A binder for this site has to cover greasy side chains that lie among charged and polar ones, on a surface built from helices, strands and loops. Burying hydrocarbon is generally favorable, whereas burying a polar group costs it its water and calls for a partner in return. The target is a HAD superfamily hydrolase from Mycoplasmatota, possibly one domain of the protein, and the binder is a nanobody.

Target sequence: MNKNYIFSDVDGTIYGPKFEFTKQTQNFFINKKSEMNFEIIITTGNPFMSRIKNLAEQLQVKYIISSNGALFNDLVNDKEYILSYFNKQNQQNVLDIAKKHNLQVNFWNNKEYFCFNFIENNYFVFNYALLDHSEVKFTNKTHNNILKMELYGHRNDLANAFLELQKNEEFIISFSKDTHIEITTKPISKGYTLEYVCKNIFQENIENVMAVGDSENDISMLSLVGYSYAMANSNKYVKIFAKYHTSAFDQEGVVMAIKDFLYRKSQK

Starting nanobody: QVQLQESGGGLVQAGGSLRLSCVASGRIFEGYTDVWFRQAPGKERKFVAAIVRGVTLYAESVKGRFTISRDNAKNTVHLQMNSLKPEDTAVYYCHSYFPALGEKYWGKGTQVTVSS

In silico complex, binder last:
Amino acid sequence: MNKNYIFSDVDGTIYGPKFEFTKQTQNFFINKKSEMNFEIIITTGNPFMSRIKNLAEQLQVKYIISSNGALFNDLVNDKEYILSYFNKQNQQNVLDIAKKHNLQVNFWNNKEYFCFNFIENNYFVFNYALLDHSEVKFTNKTHNNILKMELYGHRNDLANAFLELQKNEEFIISFSKDTHIEITTKPISKGYTLEYVCKNIFQENIENVMAVGDSENDISMLSLVGYSYAMANSNKYVKIFAKYHTSAFDQEGVVMAIKDFLYRKSQK
Amino acid sequence: QVQLQESGGGLVQAGGSLRLSCVASGRIFEGYTDVWFRQAPGKERKFVAAIVRGVTLYAESVKGRFTISRDNAKNTVHLQMNSLKPEDTAVYYCHSYFPALGEKYWGKGTQVTVSS
């Protein structure tokens, strides 16, 4: 019997802005995998660093797609796959545009978290990646193996930067909840890496797997998989790309979606 | 499949006005960035105006003269061009970018010619 694979977003899906999930969600992830024959793949825009590492331990998750797909970690076999990264010229392009428009850049490789042009009173953005802000390395230069870059600042400055960044055909650029710009290099998306992992690691057809998410960077995976679920807390146009809808993150929506998926699979 | 079709180009006297329209078919406009570019003969395409997540942006050469707007109900982006100058003569292209899927779309262009 083939294992059921479930690719789940984190922010707005597993938990909300307080980084908390219910005991019911935790119990389901820990105790029902063997009984119901499923595996969870965390699929996040965040780096695989202290916060996401802690979450993976809490939920006993063995597979992590992080940095919008740029990194895949297989904890069962202790293997790490860097699927794309910024070369130094592309990094410098982003840093120059950000400095021109007075934008903060948060960026990271598989081990280190950097901040360029830090904006006073913006410490809370580090919470999405890190449990301890002393881990941030403030910098004015490029670094090796950068997986993803994020730009923060005023809305008009972000819009101007977006137009300039768009000129670089190697960039995949999106807005996250209208609060910042996220950049990875082609061909990276959550969907691209989901497909790579299904084919090369799990030997599974994307028509047989589930994905669940709530935001724009989830659309690439929601539009690909056979069983796609949008959270109730998603905006309207994200929901168009999912075949099914579930309740909000604070109403056990991810658990309800998994149960629905497993039921649908059992009818085949 | 998204398809873009420009209209509203033509010949106009300096100081006159034109309104360009770009009709998009196949997708809802929310989540797209809409941009007008123009290309004069023998030159590269240049940015004119954009709507980026509700923010309107303009090239310096057109600020105060051109206005970009979007009608989501009709899947249409407009470029109102006032106080036209001979240097505004170009083929005007509608461009849409959907970053969530990495999709870029171009219209075929519409000629704007501003005389004397």

All structures here are computed, and the effect of each sequence change is inferred from the predicted interface rather than measured. Numbering is sequential along each chain, not by an antibody scheme. Every mutation is in the binder, and each mutant is built on and compared with the best design so far, the baseline.

The first mutant combines p.Leu57Phe in CDR2 with p.Pro99Ala in CDR3. Leu57 lies against the target's helical Ala159, Asn160 and Leu163, while Pro99 touches target Ser174. Predicted affinity drops sharply. The model finds no reliable placement for the mutant, so there are no new contacts to read. A rigid ring may fit poorly in leucine's place, but the two mutations are not separated.

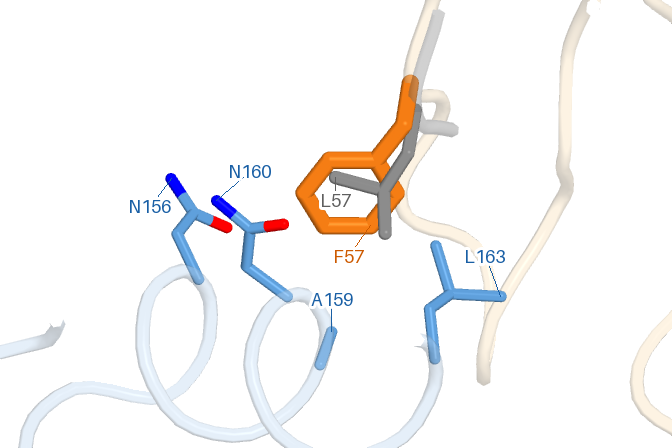
p.Leu57Phe beside target Asn156, Ala159, Asn160 and Leu163, with the old side chain gray, the new one orange and target residues blue. Each close-up shows one of several predicted models, with close polar atoms joined by dashes; the description keeps to bonds found in a majority of the models.

Next, p.Leu57Met changes the same helix contact, and p.Phe98Met replaces a CDR3 ring that rests on target Tyr237 and Phe241. The modelled interface is much less stable. Met57 keeps leucine's partners, but Met98 only grazes Phe241, and binder Glu30 leaves Tyr237. A flexible chain is probably a poor substitute for a flat ring against aromatic neighbors, though Met57 may share the cost.

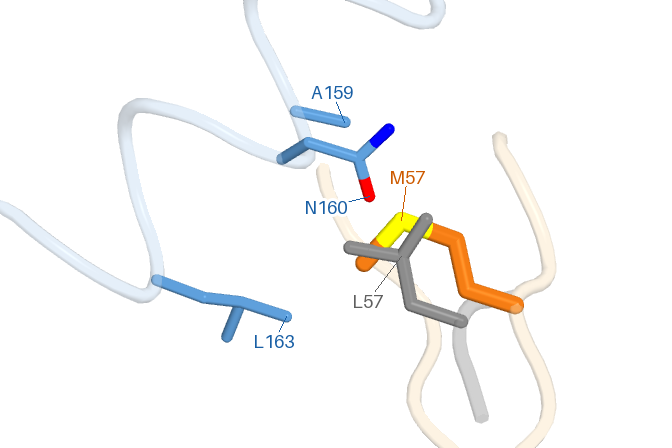
p.Leu57Met with target Ala159, Asn160 and Leu163.

Another mutant carries p.Arg53Gln and p.Val55Ser, both in CDR2. Arg53 forms salt bridges with target Asp178 and Glu216, lies on Phe175 and makes a backbone hydrogen bond to Arg155. Val55 covers target Arg155, Asn156 and Ala159. The pair is predicted to weaken binding greatly, and no dependable pose emerges. Trading valine's methyl group for a hydroxyl may spoil the packing, but glutamine could also be responsible.

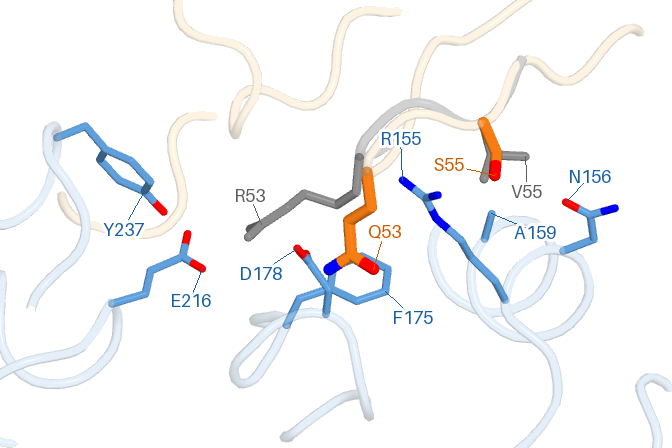
p.Arg53Gln and p.Val55Ser laid onto the baseline's pose, near target Arg155, Asn156, Ala159, Phe175, Asp178 and Glu216.

Now take p.Thr33Asn in CDR1 with p.Ala100Ser in CDR3. Thr33 contacts target Phe162, and Ala100 contacts Glu216 and Ile219. This mutant is expected to bind about as potently as the baseline, which stays. Asn33 still meets Phe162, and Ser100 hydrogen-bonds to the backbone of Glu216. Binder Tyr97 gains a bond to the backbone of target Ile173, while binder Leu101 slips off Ile219. Gains and losses plausibly cancel.

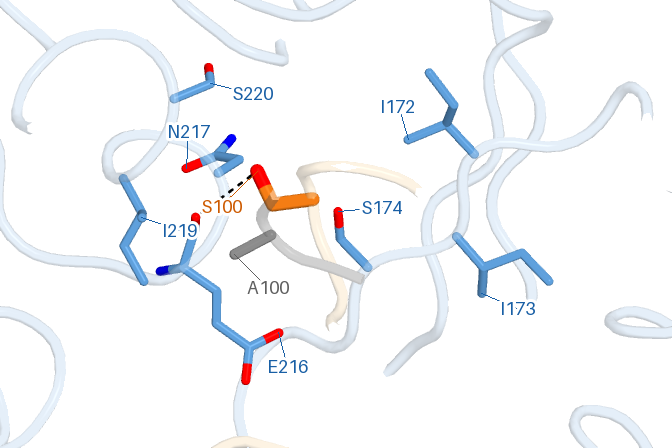
p.Ala100Ser among target Ile173, Ser174, Glu216, Ile219 and Ser220.

The mutation p.Arg53Ala removes the side chain that bridges to target Asp178 and Glu216, and p.Pro99Ser replaces the proline on target Ser174. In the prediction this mutant binds more avidly, and it becomes the baseline. Ala53 retains the backbone bond to Arg155 and the contact with Phe175, Ser99 stays on Ser174, and binder Tyr97 bonds to the Ile173 backbone. Exposed salt bridges often barely repay their costs in desolvation and lost motion, which may be why these are dispensable. The gain could come from either mutation.

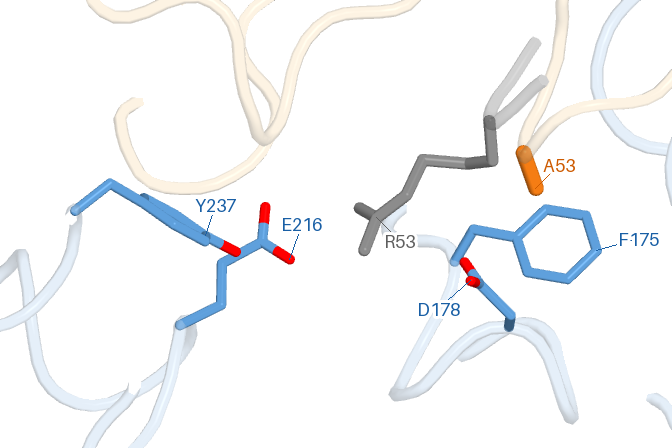
p.Arg53Ala with target Phe175, Asp178, Glu216 and Tyr237.

Consider p.Leu57Asp, at the contact with target Ala159, Asn160 and Leu163, together with p.Lys104Glu, at a CDR3 salt bridge to target Glu169. When both enter the baseline, predicted binding declines steeply. The nanobody docks differently, with Asp57 against target Phe241 and Glu104 hydrogen-bonded to Tyr237. In the original pose, one carboxylate would face hydrocarbon and the other a like charge, and either could drive the move.

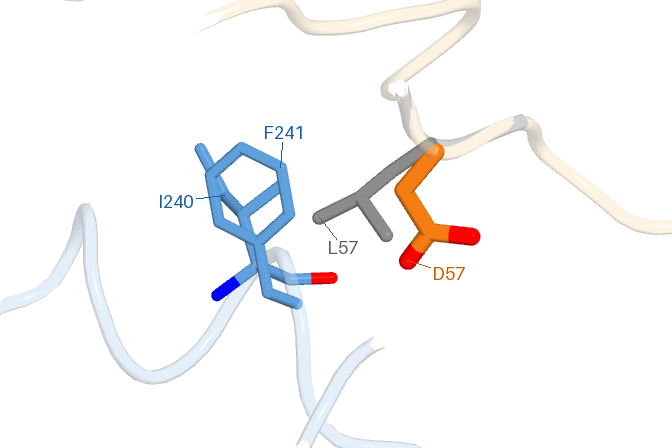
p.Leu57Asp near target Ile240 and Phe241, with the baseline binder superimposed on the mutant's pose.

The following mutant has p.Gly31His in CDR1 and p.Gly102Asn in CDR3. Gly31 only brushes target Glu216 and Tyr237, and Gly102 has no consistent partner. Computed affinity rises, and both mutations are carried forward. His31 lies against Tyr237 and hydrogen-bonds to Glu216, while Asn102 reaches target Ile172. The new side chains probably fill unused space, and replacing glycine may also steady the loops.

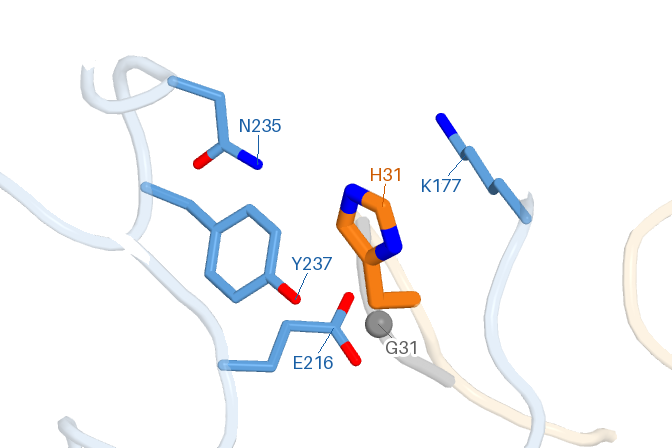
p.Gly31His with target Lys177, Glu216, Asn235 and Tyr237.

In the current baseline, both Ile28 of CDR1 and Phe98 touch target Phe241, and they now undergo p.Ile28Phe and p.Phe98Tyr. The predicted interface is less stable. Phe28 merely skims target Tyr237 and Ile240, and Tyr98 skims Ile219, so neither holds Phe241. The larger side chains may not fit the space beside that ring.

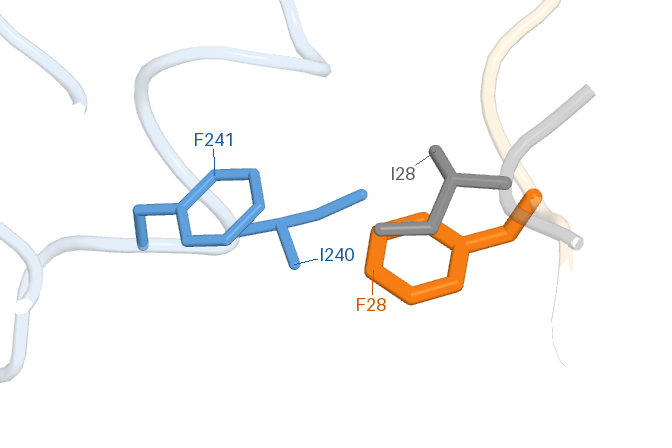
p.Ile28Phe beside target Ile240 and Phe241.

Staying in CDR1, p.Ile28Asn changes that same neighbor of target Phe241, and p.Tyr32Met changes a residue with no regular partner. The pair strengthens predicted binding and joins the baseline. Neither new residue touches the target consistently, so the contacts do not explain the gain. An effect on the loop's shape is one possibility.

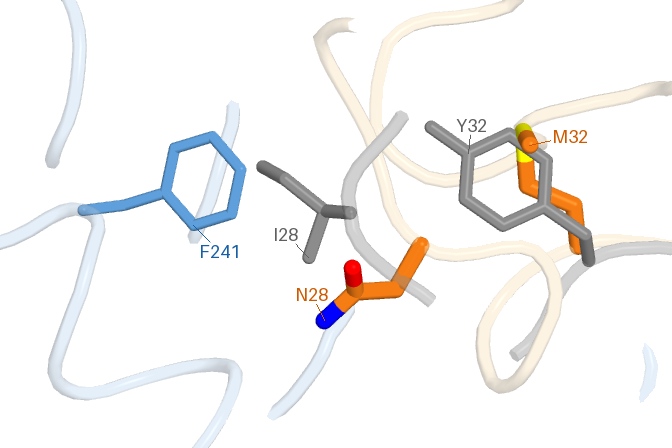
p.Ile28Asn and p.Tyr32Met, with target Phe241.

Then come p.Val35Leu in CDR1 and p.Ala50Leu in CDR2. Val35 lightly touches target Leu163, and Ala50 sits against it. The model suggests a less potent binder. Leu35 only grazes target Leu163 and Gln166, Leu50 grazes Ala159, and binder Val52 loses its packing on Ala159, Phe162 and Leu163. The added bulk probably props the binder away from the helix, costing an unchanged neighbor its contacts.

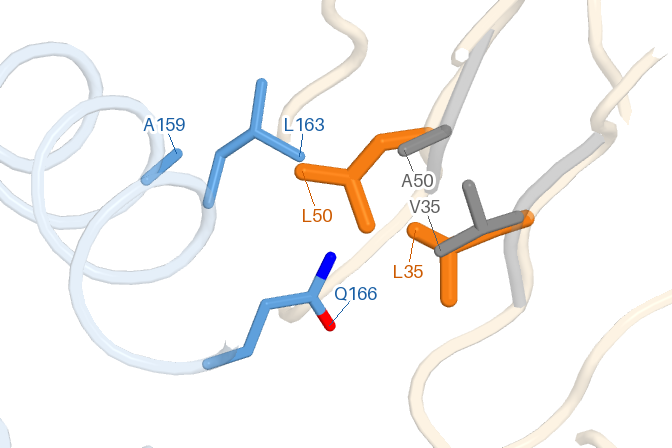
p.Ala50Leu and p.Val35Leu facing target Ala159, Leu163 and Gln166.

The mutation p.Leu57Thr revisits the helix contact, and p.Tyr97Phe takes the hydroxyl from a CDR3 residue that lies on target Phe162 and Gln166 and bonds to the Ile173 backbone. This mutant is predicted to bind less avidly. Thr57 hydrogen-bonds to target Asn160 but gives up leucine's packing. Phe97 keeps its neighbors and loses the bond to Ile173. Either loss could matter, and the new polar contact apparently does not compensate.

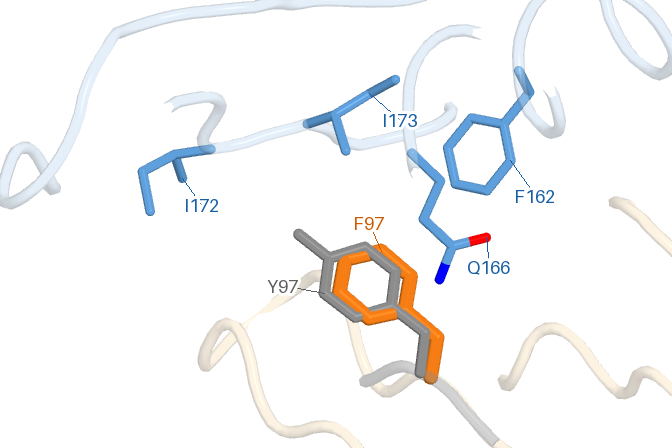
p.Tyr97Phe with target Phe162, Gln166, Ile172 and Ile173.

Prolines come next, as p.Asn28Pro and p.Ala100Pro. Asn28 has no lasting target contact, and Ala100 touches target Ile219. With these introduced, modelled binding holds steady, and the baseline is retained. Pro28 meets target Tyr237 and Ile240, and Pro100 meets Glu216 as well as Ile219. The loops seem to tolerate proline, but the added contact brings no evident benefit.

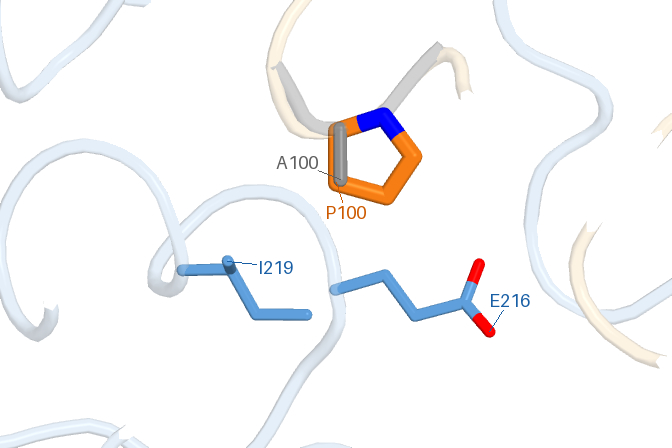
p.Ala100Pro against target Glu216 and Ile219.

A further mutant pairs p.Leu57Ile, on target Ala159, Asn160 and Leu163, with p.Ser99Ala, on target Ser174. Predicted affinity is flat, so neither is adopted. Both residues keep their partners, and isoleucine presumably supplies a branched hydrocarbon surface much like leucine's. Since Ala99 is tolerated here, Phe57 becomes the likelier cause of the first mutant's loss, although the backgrounds differ.

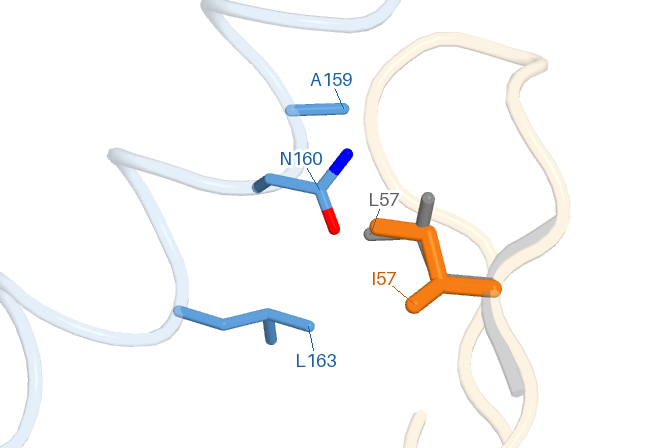
p.Leu57Ile with target Ala159, Asn160 and Leu163.

Now p.Arg27Phe alters a CDR1 residue that just reaches target Tyr237 and Phe241, and p.Val55Leu lengthens the side chain on target Arg155, Asn156 and Ala159. The computed interface is less stable. Phe27 finds no steady partner, and Leu55 keeps Arg155 and Asn156 but loses Ala159. Together with the serine mutant, this suggests that valine's compact, nonpolar shape suits position 55, though neither change is tested alone.

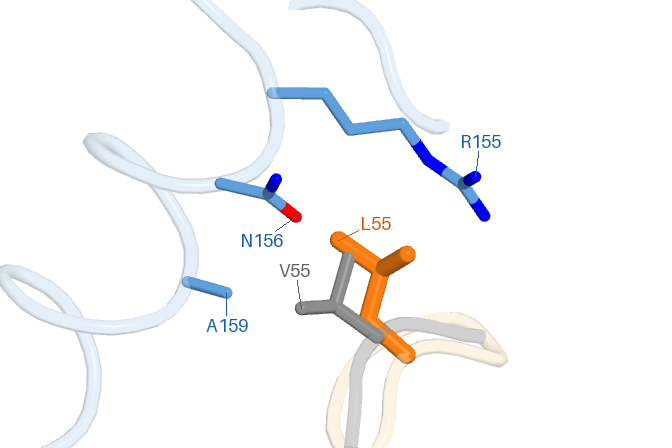
p.Val55Leu beside target Arg155, Asn156 and Ala159.

The mutation p.Ala53Asn changes the residue touching target Arg155 and Phe175, while p.Leu101Ile changes a CDR3 residue resting on target Ile219 and Ser220. Together they weaken predicted binding. Asn53 preserves alanine's contacts and adds target Asp178, but Ile101 has only a glancing contact with Ile219. Branching nearer the backbone may shorten its reach, so a swap that seems harmless at position 57 need not be harmless here. The amide at 53 may also carry a cost.

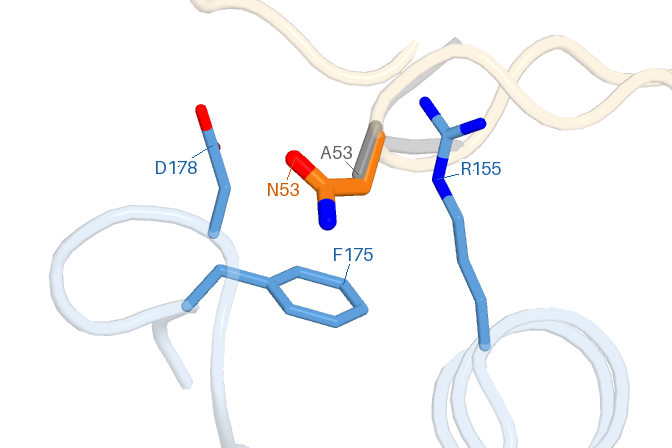
p.Ala53Asn with target Arg155, Phe175 and Asp178.

The best design overall carries p.Ile28Asn, p.Gly31His, p.Tyr32Met, p.Arg53Ala, p.Pro99Ser and p.Gly102Asn. It is predicted to bind far better than the starting nanobody, with a confidently modelled interface. His31 remains on target Tyr237 in this model, although its bond to Glu216 does not persist.

Final nanobody: QVQLQESGGGLVQAGGSLRLSCVASGRNFEHMTDVWFRQAPGKERKFVAAIVAGVTLYAESVKGRFTISRDNAKNTVHLQMNSLKPEDTAVYYCHSYFSALNEKYWGKGTQVTVSS

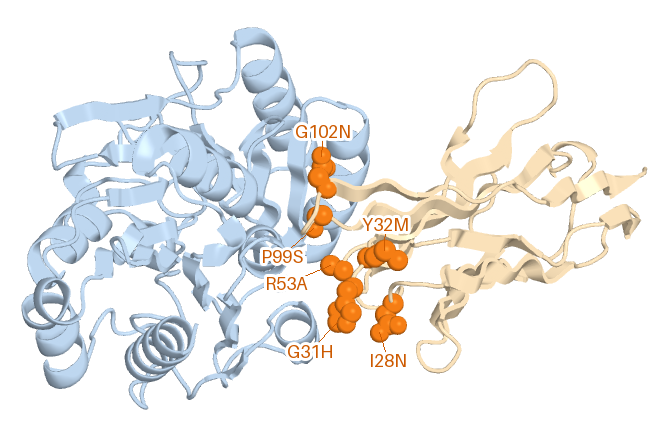
The whole final complex, with the target pale blue, the binder pale orange and side chains that differ from the start as orange spheres.

Because the mutations come in pairs, preferences at single positions remain inferences. The predictions favor close nonpolar packing on the target helix bearing Ala159, Phe162 and Leu163. Binder Thr33, Phe47, Ala50, Val52, Val55 and Leu57 supply it, with a small residue preferred at 50, valine at 55, and leucine or isoleucine at 57. Alanine suffices at 53, keeping the backbone bond to target Arg155.

In CDR3, they favor Tyr97 bonded to the target's Ile173 backbone, Phe98 on target Tyr237 and Phe241, Leu101 reaching target Ile219 and Ser220, and Lys104 opposite target Glu169. Positions 99 and 100 accept several small side chains, while binder His31 and Asn102 extend the interface to target Tyr237 and Ile172. The predictions disfavor extra bulk around positions 35, 50 and 55, aromatic or polar replacements at 57, loss of the phenylalanine at 98, and an acid facing target Glu169.